The starting design was an antibody Fv modelled against the bacterial nitrogen fixation protein NifT.

Starting design: VH: QVQLVESGGGVVRPGRSLRLSCAASGFTISDSAFNWVRQAPGKGLEWVAYIDNYENETYYRDSVKGRFTISRDDSKNTLYLQMNSLRTEDTAVYYCAREVVKPPPYSPFFAPYYVWGLGTTVTVSS VL: DIVMTQSPLSLSVTPGEPASISCRSSQSLVGKFGLTFLDWYLQKPGHSPQLLIYLASNRHSGVPDRFSGSGSGTEYTLKISRVEAEDVGVYYCMQDHKNILTFGQGTKLEIK

Target: MANIIISQAADGGLTFYMPKKDLEEKVQSLEYTQAEKWGGELKLASGQSYYIDPIIKPQLPKSLRARRMD

Predicted starting complex, target first:
């Protein structure tokens, strides 16, 4: 499980940050975006995907646990 | 109760090999990254190696690259350090250090910190 | 590699008096969102290191409030407001920015 921070970008999209690597990437898509179900598959612009267990949408920015997919 | 217990240390001659183990209890190692850190007699702490739990990445200090291999066996809940071609300067107490990640009560961000094992002593002498 | 430099390397303190330990890094330890990847550890004689302060200023659970951490960028300080006999040992600053750990040289604290 990776420790990540999700934040809202100025353009209204999401930004993925991995503090351990000081790595920041644009989020291409997130599977669930509803207030009561937020998370699922998170795809990065680089092509790498992560999975966030669905939760009630948190206030951003926030630390989350994510499993690397593939 | 969370514990990390290192073993496999001993006295060996230069050029020989040892395998250190770090046995975890009270938690599953699959969720954690780990480091090996060593301390020579009368000296400070020195990082040796790192293994993650999600990208299959390992990192080593330059002086041990090619000689030491960090690995994990999640089925045995155990971390390893294979030490080949040992040198006198490898003499130290070796600690495994678990990365623990917990959110503080007043922060939206996780606060990573390290929990250390008891250490195992390696002595390399001619 | 990030180099961590502690001063002083040795400190002798009268019980009840304050103590201060400095740590400098060769590069900034500040990541995104103001996260500052600097820990302080105490190694008591005959023991493994134990966490005191994480993310530069956060006391670990069970650490007395006489310990405090401060700093940002490349300069950090650990303060002990009133030194007690149980505080003897070697203090290390440590950084864990970008997947590797590096430590300061250590500061030995003794009671005079």
């Amino acid at each position: 499980m990776a420790n990540i921070i999700i934040s809202q970008a100025a353009d209204g999209g999401l930004t993925f940050y991995m503090p351990k690597k000081d790595l920041e990437e644009k989020v291409q898509s997130l599977e669930y975006t509803q207030a009561e179900k937020w998370g699922g598959e998170l795809k990065l612009a680089s092509g790498q995907s992560y999975y966030i267990d669905p939760i009630i949408k948190p206030q951003l920015p926030k630390s989350l646990r994510a499993r690397r997919m593939d | 109760q969370v514990q990390l217990v290192e073993s496999g240390g001993g006295v060996v001659r230069p050029g020989r090999s040892l395998r250190l183990s770090c046995a975890a209890s009270g938690f599953t190692i699959s969720d954690s990254a780990f480091n090996w850190v060593r301390q020579a007699p009368g000296k400070g702490l020195e990082w040796v190696a790192y293994i993650d739990n999600y990208e299959n990445e390992t990192y080593y200090r330059d002086s041990v690259k090619g000689r030491f291999t960090i690995s994990r066996d999640d089925s045995k809940n155990t971390l390893y350090l294979q030490m080949n071609s040992l040198r006198t300067e490898d003499t130290a107490v070796y600690y495994c250090a678990r990365e623990v990640v917990k959110p503080p009560p007043y922060s939206p961000f996780f606060a990573p910190y390290y929990v250390w094992g008891l250490g195992t002593t390696v002595t390399v002498s001619s | 590699d990030i180099v961590m430099t502690q001063s002083p390397l040795s400190l002798s303190v009268t019980p009840g008096e304050p103590a201060s330990i400095s740590c400098r890094s060769s590069q900034s330890l500040v990541g995104k969102f103001g996260l500052t990847f600097l820990d302080w550890y105490l190694q008591k004689p005959g023991h493994s290191p134990q966490l005191l302060i994480y993310l530069a200023s956060n006391r670990h659970s069970g650490v007395p409030d006489r310990f405090s951490g401060s700093g940002s960028g490349t300069e950090y300080t650990l303060k002990i407001s009133r030194v007690e006999a149980e505080d003897v040992g070697v203090y290390y600053c440590m950084q864990d920015h970008k997947n590797i750990l590096t430590f300061g040289q250590g500061t030995k604290l003794e009671i005079k």

All structures and outcomes here came from prediction, not measurement, and real binding may differ. Numbering is sequential along each chain, with binder residues marked heavy or light.

Heavy F109 and F110 in CDR-H3 and light F33 in CDR-L1 covered a target surface that included I5, Y17, P61 and S63. Nearby, both chains gathered around target K20, K21 and D22, with heavy E99 and E57 forming salt bridges to the two lysines.

Trial 1 changed heavy E to D at position 57 and heavy F to L at position 109, and ranked worse than the start. The shorter acid kept its salt bridge to target K21. The leucine still met target I5 and P61 and added K62, while heavy F110 lost target R65. Leucine may have covered this patch less well than a ring, but the trial did not separate the changes.

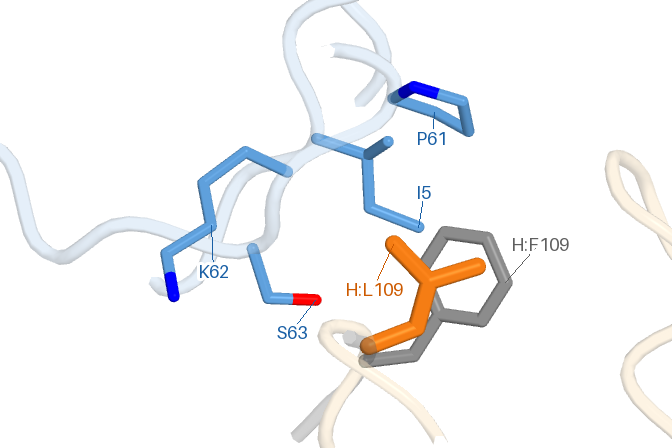
Heavy F to L at position 109, with the old side chain gray, the new one orange, and target I5, P61, K62 and S63 blue. Only one of the repeated predictions is pictured each time, with dashes for its possible hydrogen bonds; only those that persist from model to model count as bonds in the text.

Trial 2 combined heavy D to L at position 31 with light F to N at position 37, and predicted binding was far weaker. The aspartate had shared a backbone hydrogen bond with target R65, and the phenylalanine had rested on target P19. The variant could not be placed reliably, so no new contacts could explain the drop.

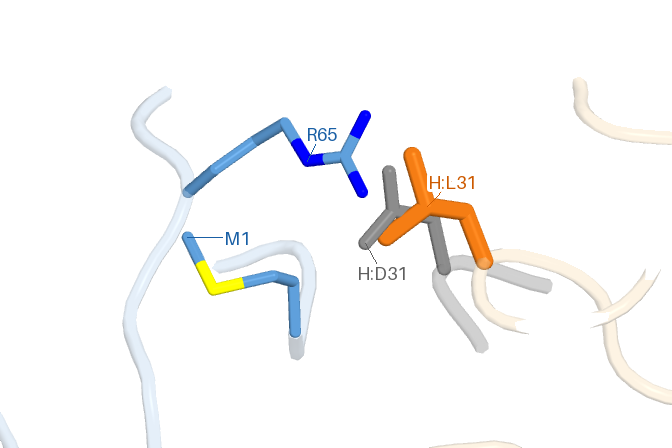
Heavy D to L at position 31, with target M1 and R65.

Trial 3, light G to V at position 31, was favored by the calculation and became the parent. Glycine had only grazed target Y17 and D22, whereas valine packed against both, probably filling spare room beside CDR-L1. Light K32, F37 and K98 gained packing with target E24, K20 and K21, respectively, although light N99 lost its packing with K20.

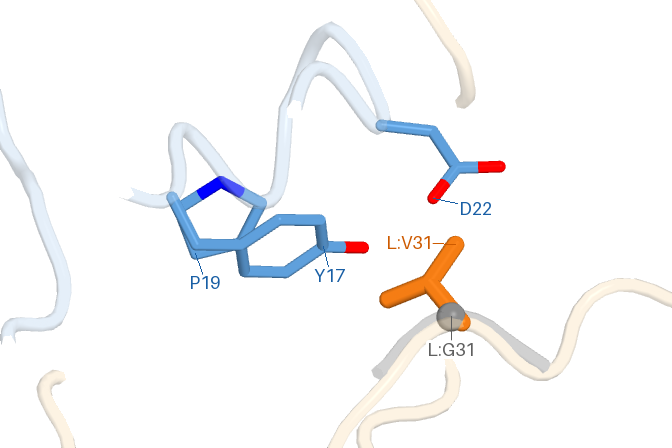
Light G to V at position 31, with target Y17, P19 and D22.

In trial 4, heavy E to R at position 55 and heavy F to L at position 110 were together predicted to diminish binding. The glutamate had paired with target R68. Arginine put a like charge there, though it reached target D70 for another salt bridge. Leucine kept most of the ring's contacts but lost target L64. Repulsion, reduced packing or both could have been responsible.

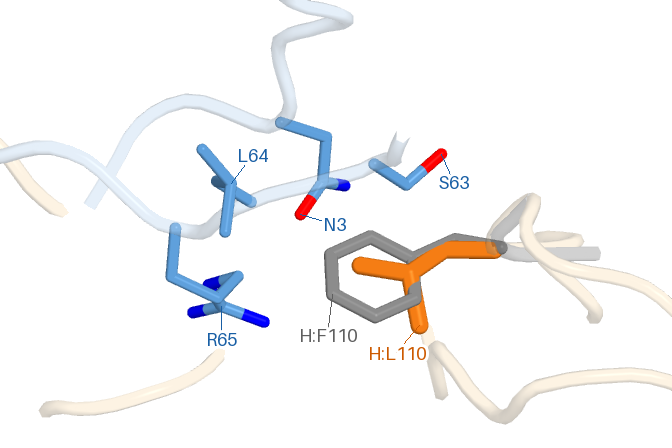
Heavy F to L at position 110, with target N3, S63, L64 and R65.

Trial 5 changed light F to L at position 33 and ranked far worse. The ring had spanned target I5, S7, Y17 and P61, while leucine reached only I5. A new hydrogen bond from heavy Y54 to target K21 did not compensate. The site appeared to need aromatic breadth as well as hydrophobicity.

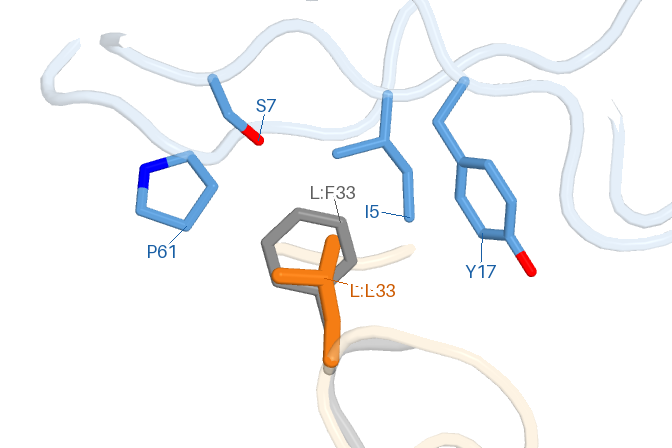
Light F to L at position 33, with target I5, S7, Y17 and P61.

Trial 6 made the heavy F to L change at position 109 alone, and predicted binding was weaker. Leucine held target I5 but lost P61, suggesting that the larger ring bridged these nonpolar residues better. Light N99 gained packing and a backbone hydrogen bond with target K20 without making up the difference.

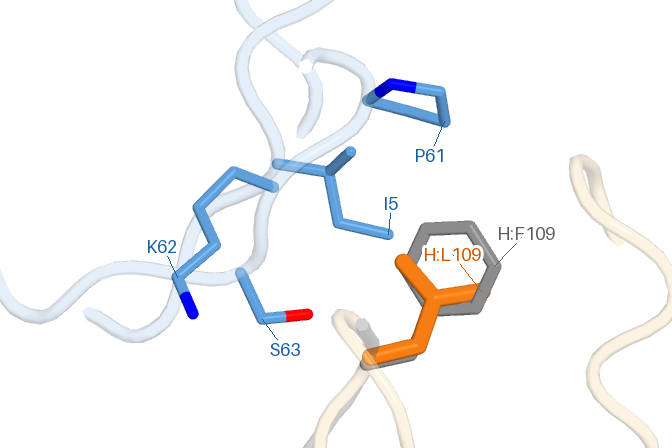
Heavy F to L at position 109, with target I5, P61, K62 and S63.

Trial 7 paired light V to R at position 31 with light D to E at position 96. It ranked better, and both changes were carried forward. Arginine only brushed target Y17 and D22, where valine had packed, while glutamate preserved the packing and salt bridge with target K20. Around them, light H97 gained a hydrogen bond to target D22, light K98 settled against D22, and heavy Y50 met K20. Light K32, L35 and F37 each gave up a contact. The longer acid may have seated CDR-L3 better, but neither change could be credited alone.

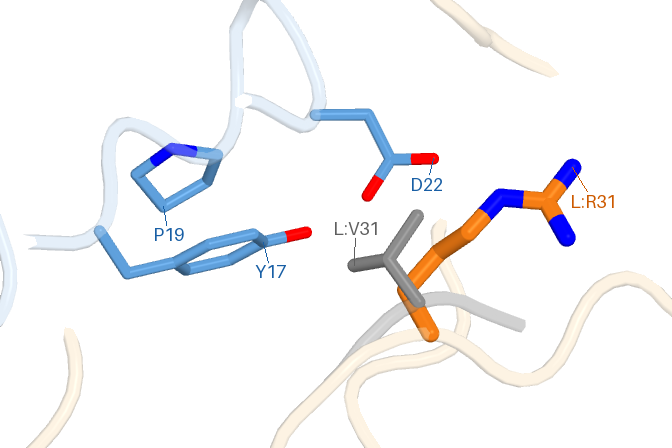
Light V to R at position 31, with target Y17, P19 and D22.

Trial 8, light H to K at position 97, was disfavored. Histidine had both packed against target D22 and hydrogen-bonded to it, whereas lysine hardly engaged it despite the opposite charge. Light K98 also lost its packing with D22, and light N99 its backbone hydrogen bond to target K20. New contacts with target P19 did not offset this, suggesting that fit mattered more than charge.

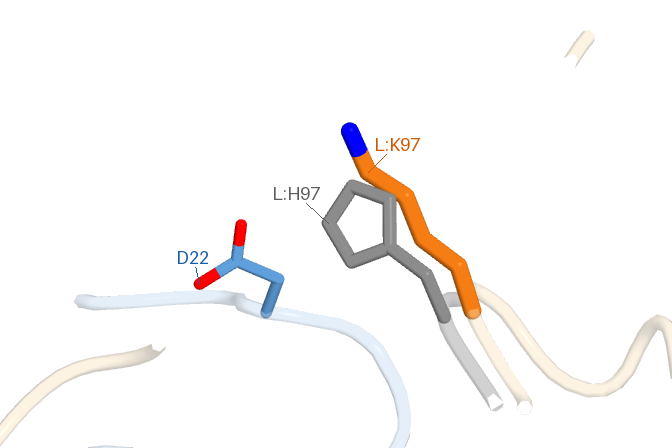
Light H to K at position 97, with target D22.

Trial 9 changed heavy Y to F at position 50 and ranked about level with the parent, which was kept. Either ring lay against target K20, so the hydroxyl seemed to add little.

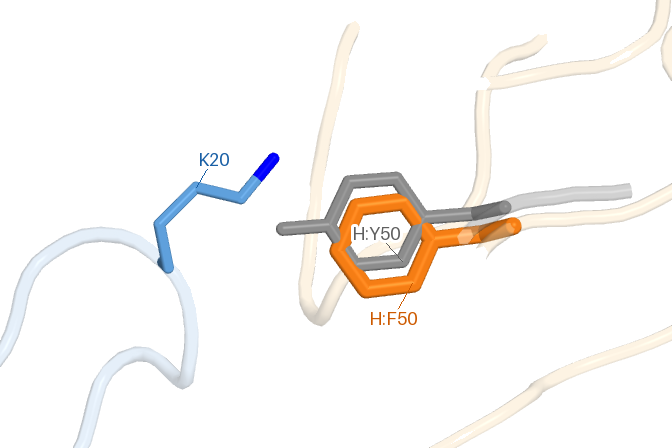
Heavy Y to F at position 50, with target K20.

With light H to E at position 97, trial 10 was predicted to diminish binding. Glutamate lost the histidine's contacts with target D22 and only skimmed K20. Heavy Y50 and Y114 also lost contacts with K20, although light R31 and L35 gained target P19. Repulsion from D22 may have contributed, but since lysine also ranked worse, loss of histidine's shape and hydrogen bond was the simpler explanation.

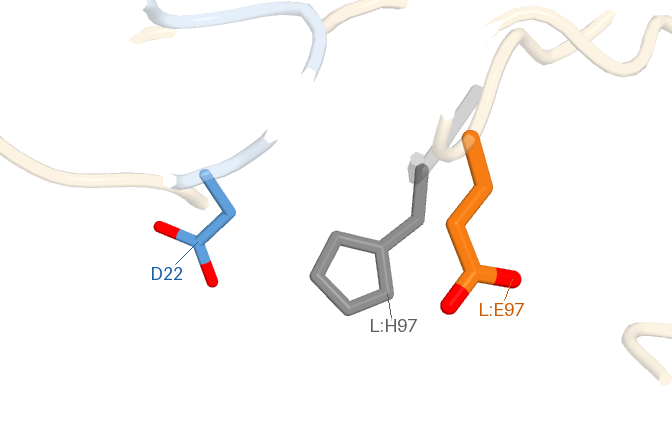
Light H to E at position 97, with target D22.

Trial 11, heavy N to I at position 53, left predicted binding essentially unchanged and was not retained. Both residues made only glancing contact with target M1. Heavy Y54 and E55 lost packing with target A2 and R68, respectively, at little apparent cost.

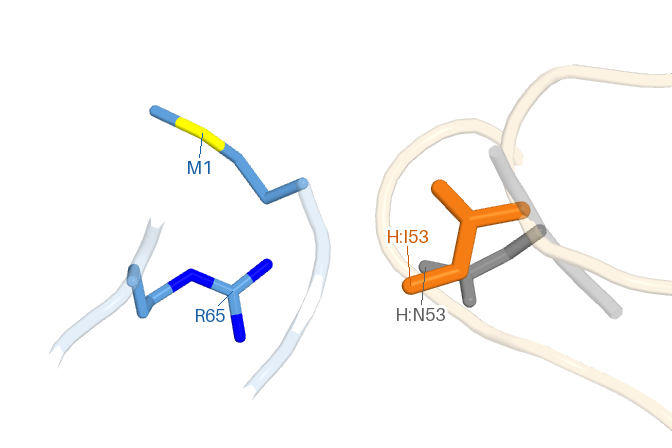
Heavy N to I at position 53, with target M1 and R65.

Trial 12 changed heavy F to G at position 110 and ranked worse. Phenylalanine had covered target N3, S63, L64 and R65, with a backbone hydrogen bond to S63. Glycine retained only a faint contact with S63. The ring probably both supplied packing and steadied the loop against this strand.

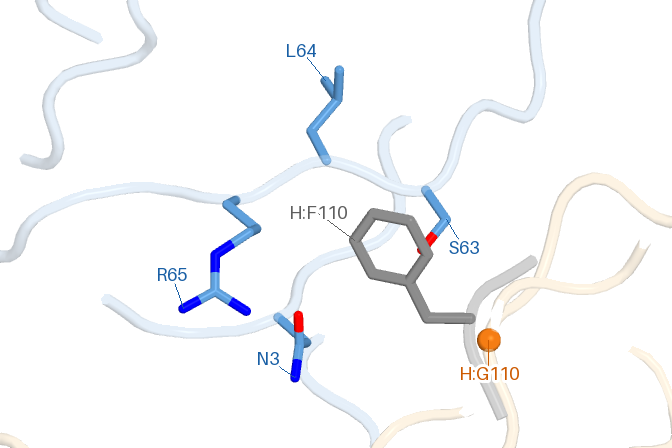
Heavy F to G at position 110, with target N3, S63, L64 and R65.

Trial 13 repeated light F to L at position 33 on the newer parent, and the calculation disfavored it again. As before, leucine kept target I5 and lost S7, Y17 and P61, so the preference for the ring held in both backgrounds.

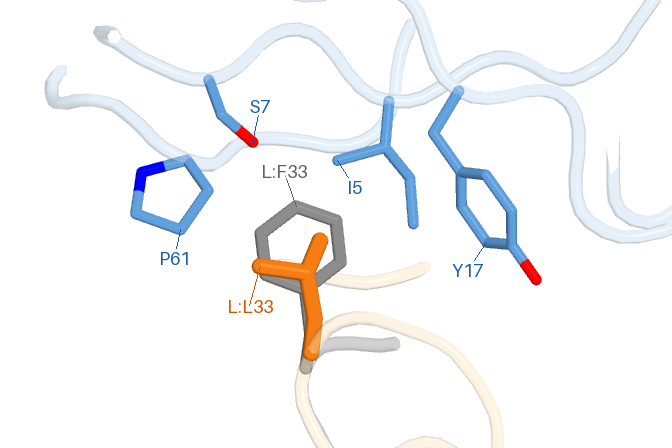
Light F to L at position 33, with target I5, S7, Y17 and P61.

In trial 14, heavy E to A at position 57 ranked about the same, and the parent stayed. Alanine gave up the salt bridge to target K21 and made no lasting contact, while heavy Y54 gained packing with target M18. The bridge may have been worth little, as is common for charges exposed to water, or the new packing may have balanced its loss.

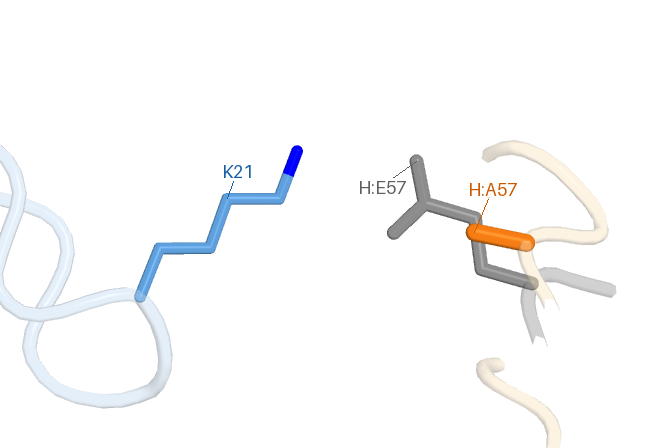
Heavy E to A at position 57, with target K21.

Trial 15 joined heavy F to Y at position 109 with light F to V at position 33, and predicted binding was much weaker. Both phenylalanines had met target I5 and P61. Tyrosine now reached only I5 and valine only Y17, so neither covered P61. This fitted the earlier sensitivity of both positions, though each change's share was unknown.

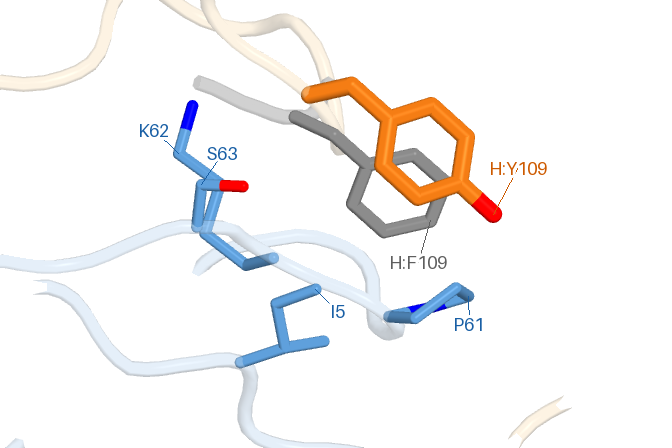
Heavy F to Y at position 109, with target I5, P61, K62 and S63.

Trial 16, heavy P to Y at position 112, was predicted to boost binding and became the parent. Proline had made no consistent contact, whereas tyrosine lay against target K20, plausibly because an aromatic face suits lysine's long hydrocarbon stem and positive tip. Heavy Y50 lost its own contact with K20. Elsewhere, heavy N53 gained a hydrogen bond to the backbone of target M1, and heavy Y54 and light L35 gained packing with target M18 and P19, respectively.

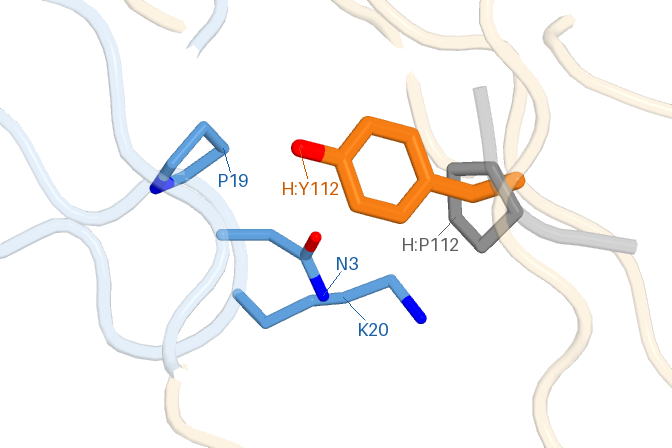
Heavy P to Y at position 112, with target N3, P19 and K20.

Trial 17 changed light R to N at position 31 and light F to I at position 37, and was strongly disfavored. Position 31 remained only marginally in contact. The phenylalanine had packed against target P19 and K20, but isoleucine held neither. Light L35 also lost P19, and light N99 its hydrogen bond to target K21, while the heavy chain gained contacts with target R65 and N3. Losing the ring seemed the likelier cause, although it was never tested alone.

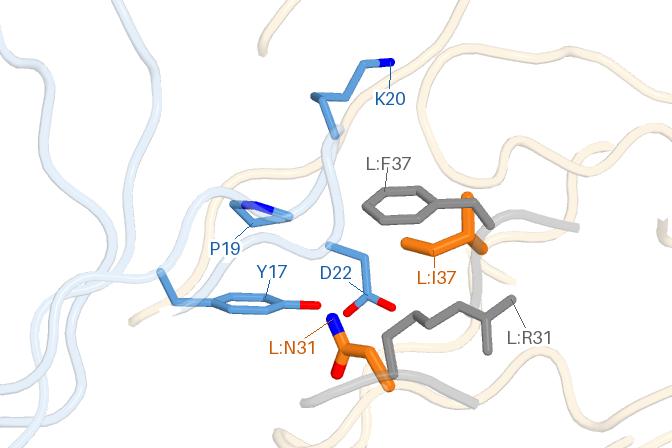
Light F to I at position 37 and light R to N at position 31, with target Y17, P19, K20 and D22.

The best design was that of trial 16, which ranked far better than the start and had a confidently predicted interface. Its net changes were light G to R at position 31, light D to E at position 96 and heavy P to Y at position 112.

Final design: VH: QVQLVESGGGVVRPGRSLRLSCAASGFTISDSAFNWVRQAPGKGLEWVAYIDNYENETYYRDSVKGRFTISRDDSKNTLYLQMNSLRTEDTAVYYCAREVVKPPPYSPFFAYYYVWGLGTTVTVSS VL: DIVMTQSPLSLSVTPGEPASISCRSSQSLVRKFGLTFLDWYLQKPGHSPQLLIYLASNRHSGVPDRFSGSGSGTEYTLKISRVEAEDVGVYYCMQEHKNILTFGQGTKLEIK

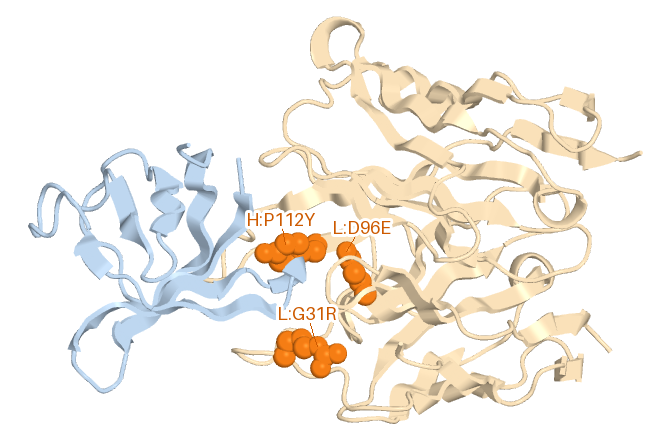
The final complex, with the target pale blue, the binder pale orange, and side chains that differ from the start as orange spheres.

Overall, the predictions favored phenylalanines at light 33 and heavy 109 over target I5 and P61, and at heavy 110 along target S63 to R65. Around target P19 and K20, the favored arrangement had aromatic rings at heavy 112 and probably light 37, with glutamates at heavy 99 and light 96 pairing with the lysine. Target D22 was best served by histidine at light 97. At light 31, valine outranked glycine, while arginine was favored only as tested alongside light E96. Heavy 50, 53 and 57 tolerated the changes tried. The calculation argued against shrinking the central rings, replacing light H97 with lysine or glutamate, and, less certainly, placing a positive charge beside target R68.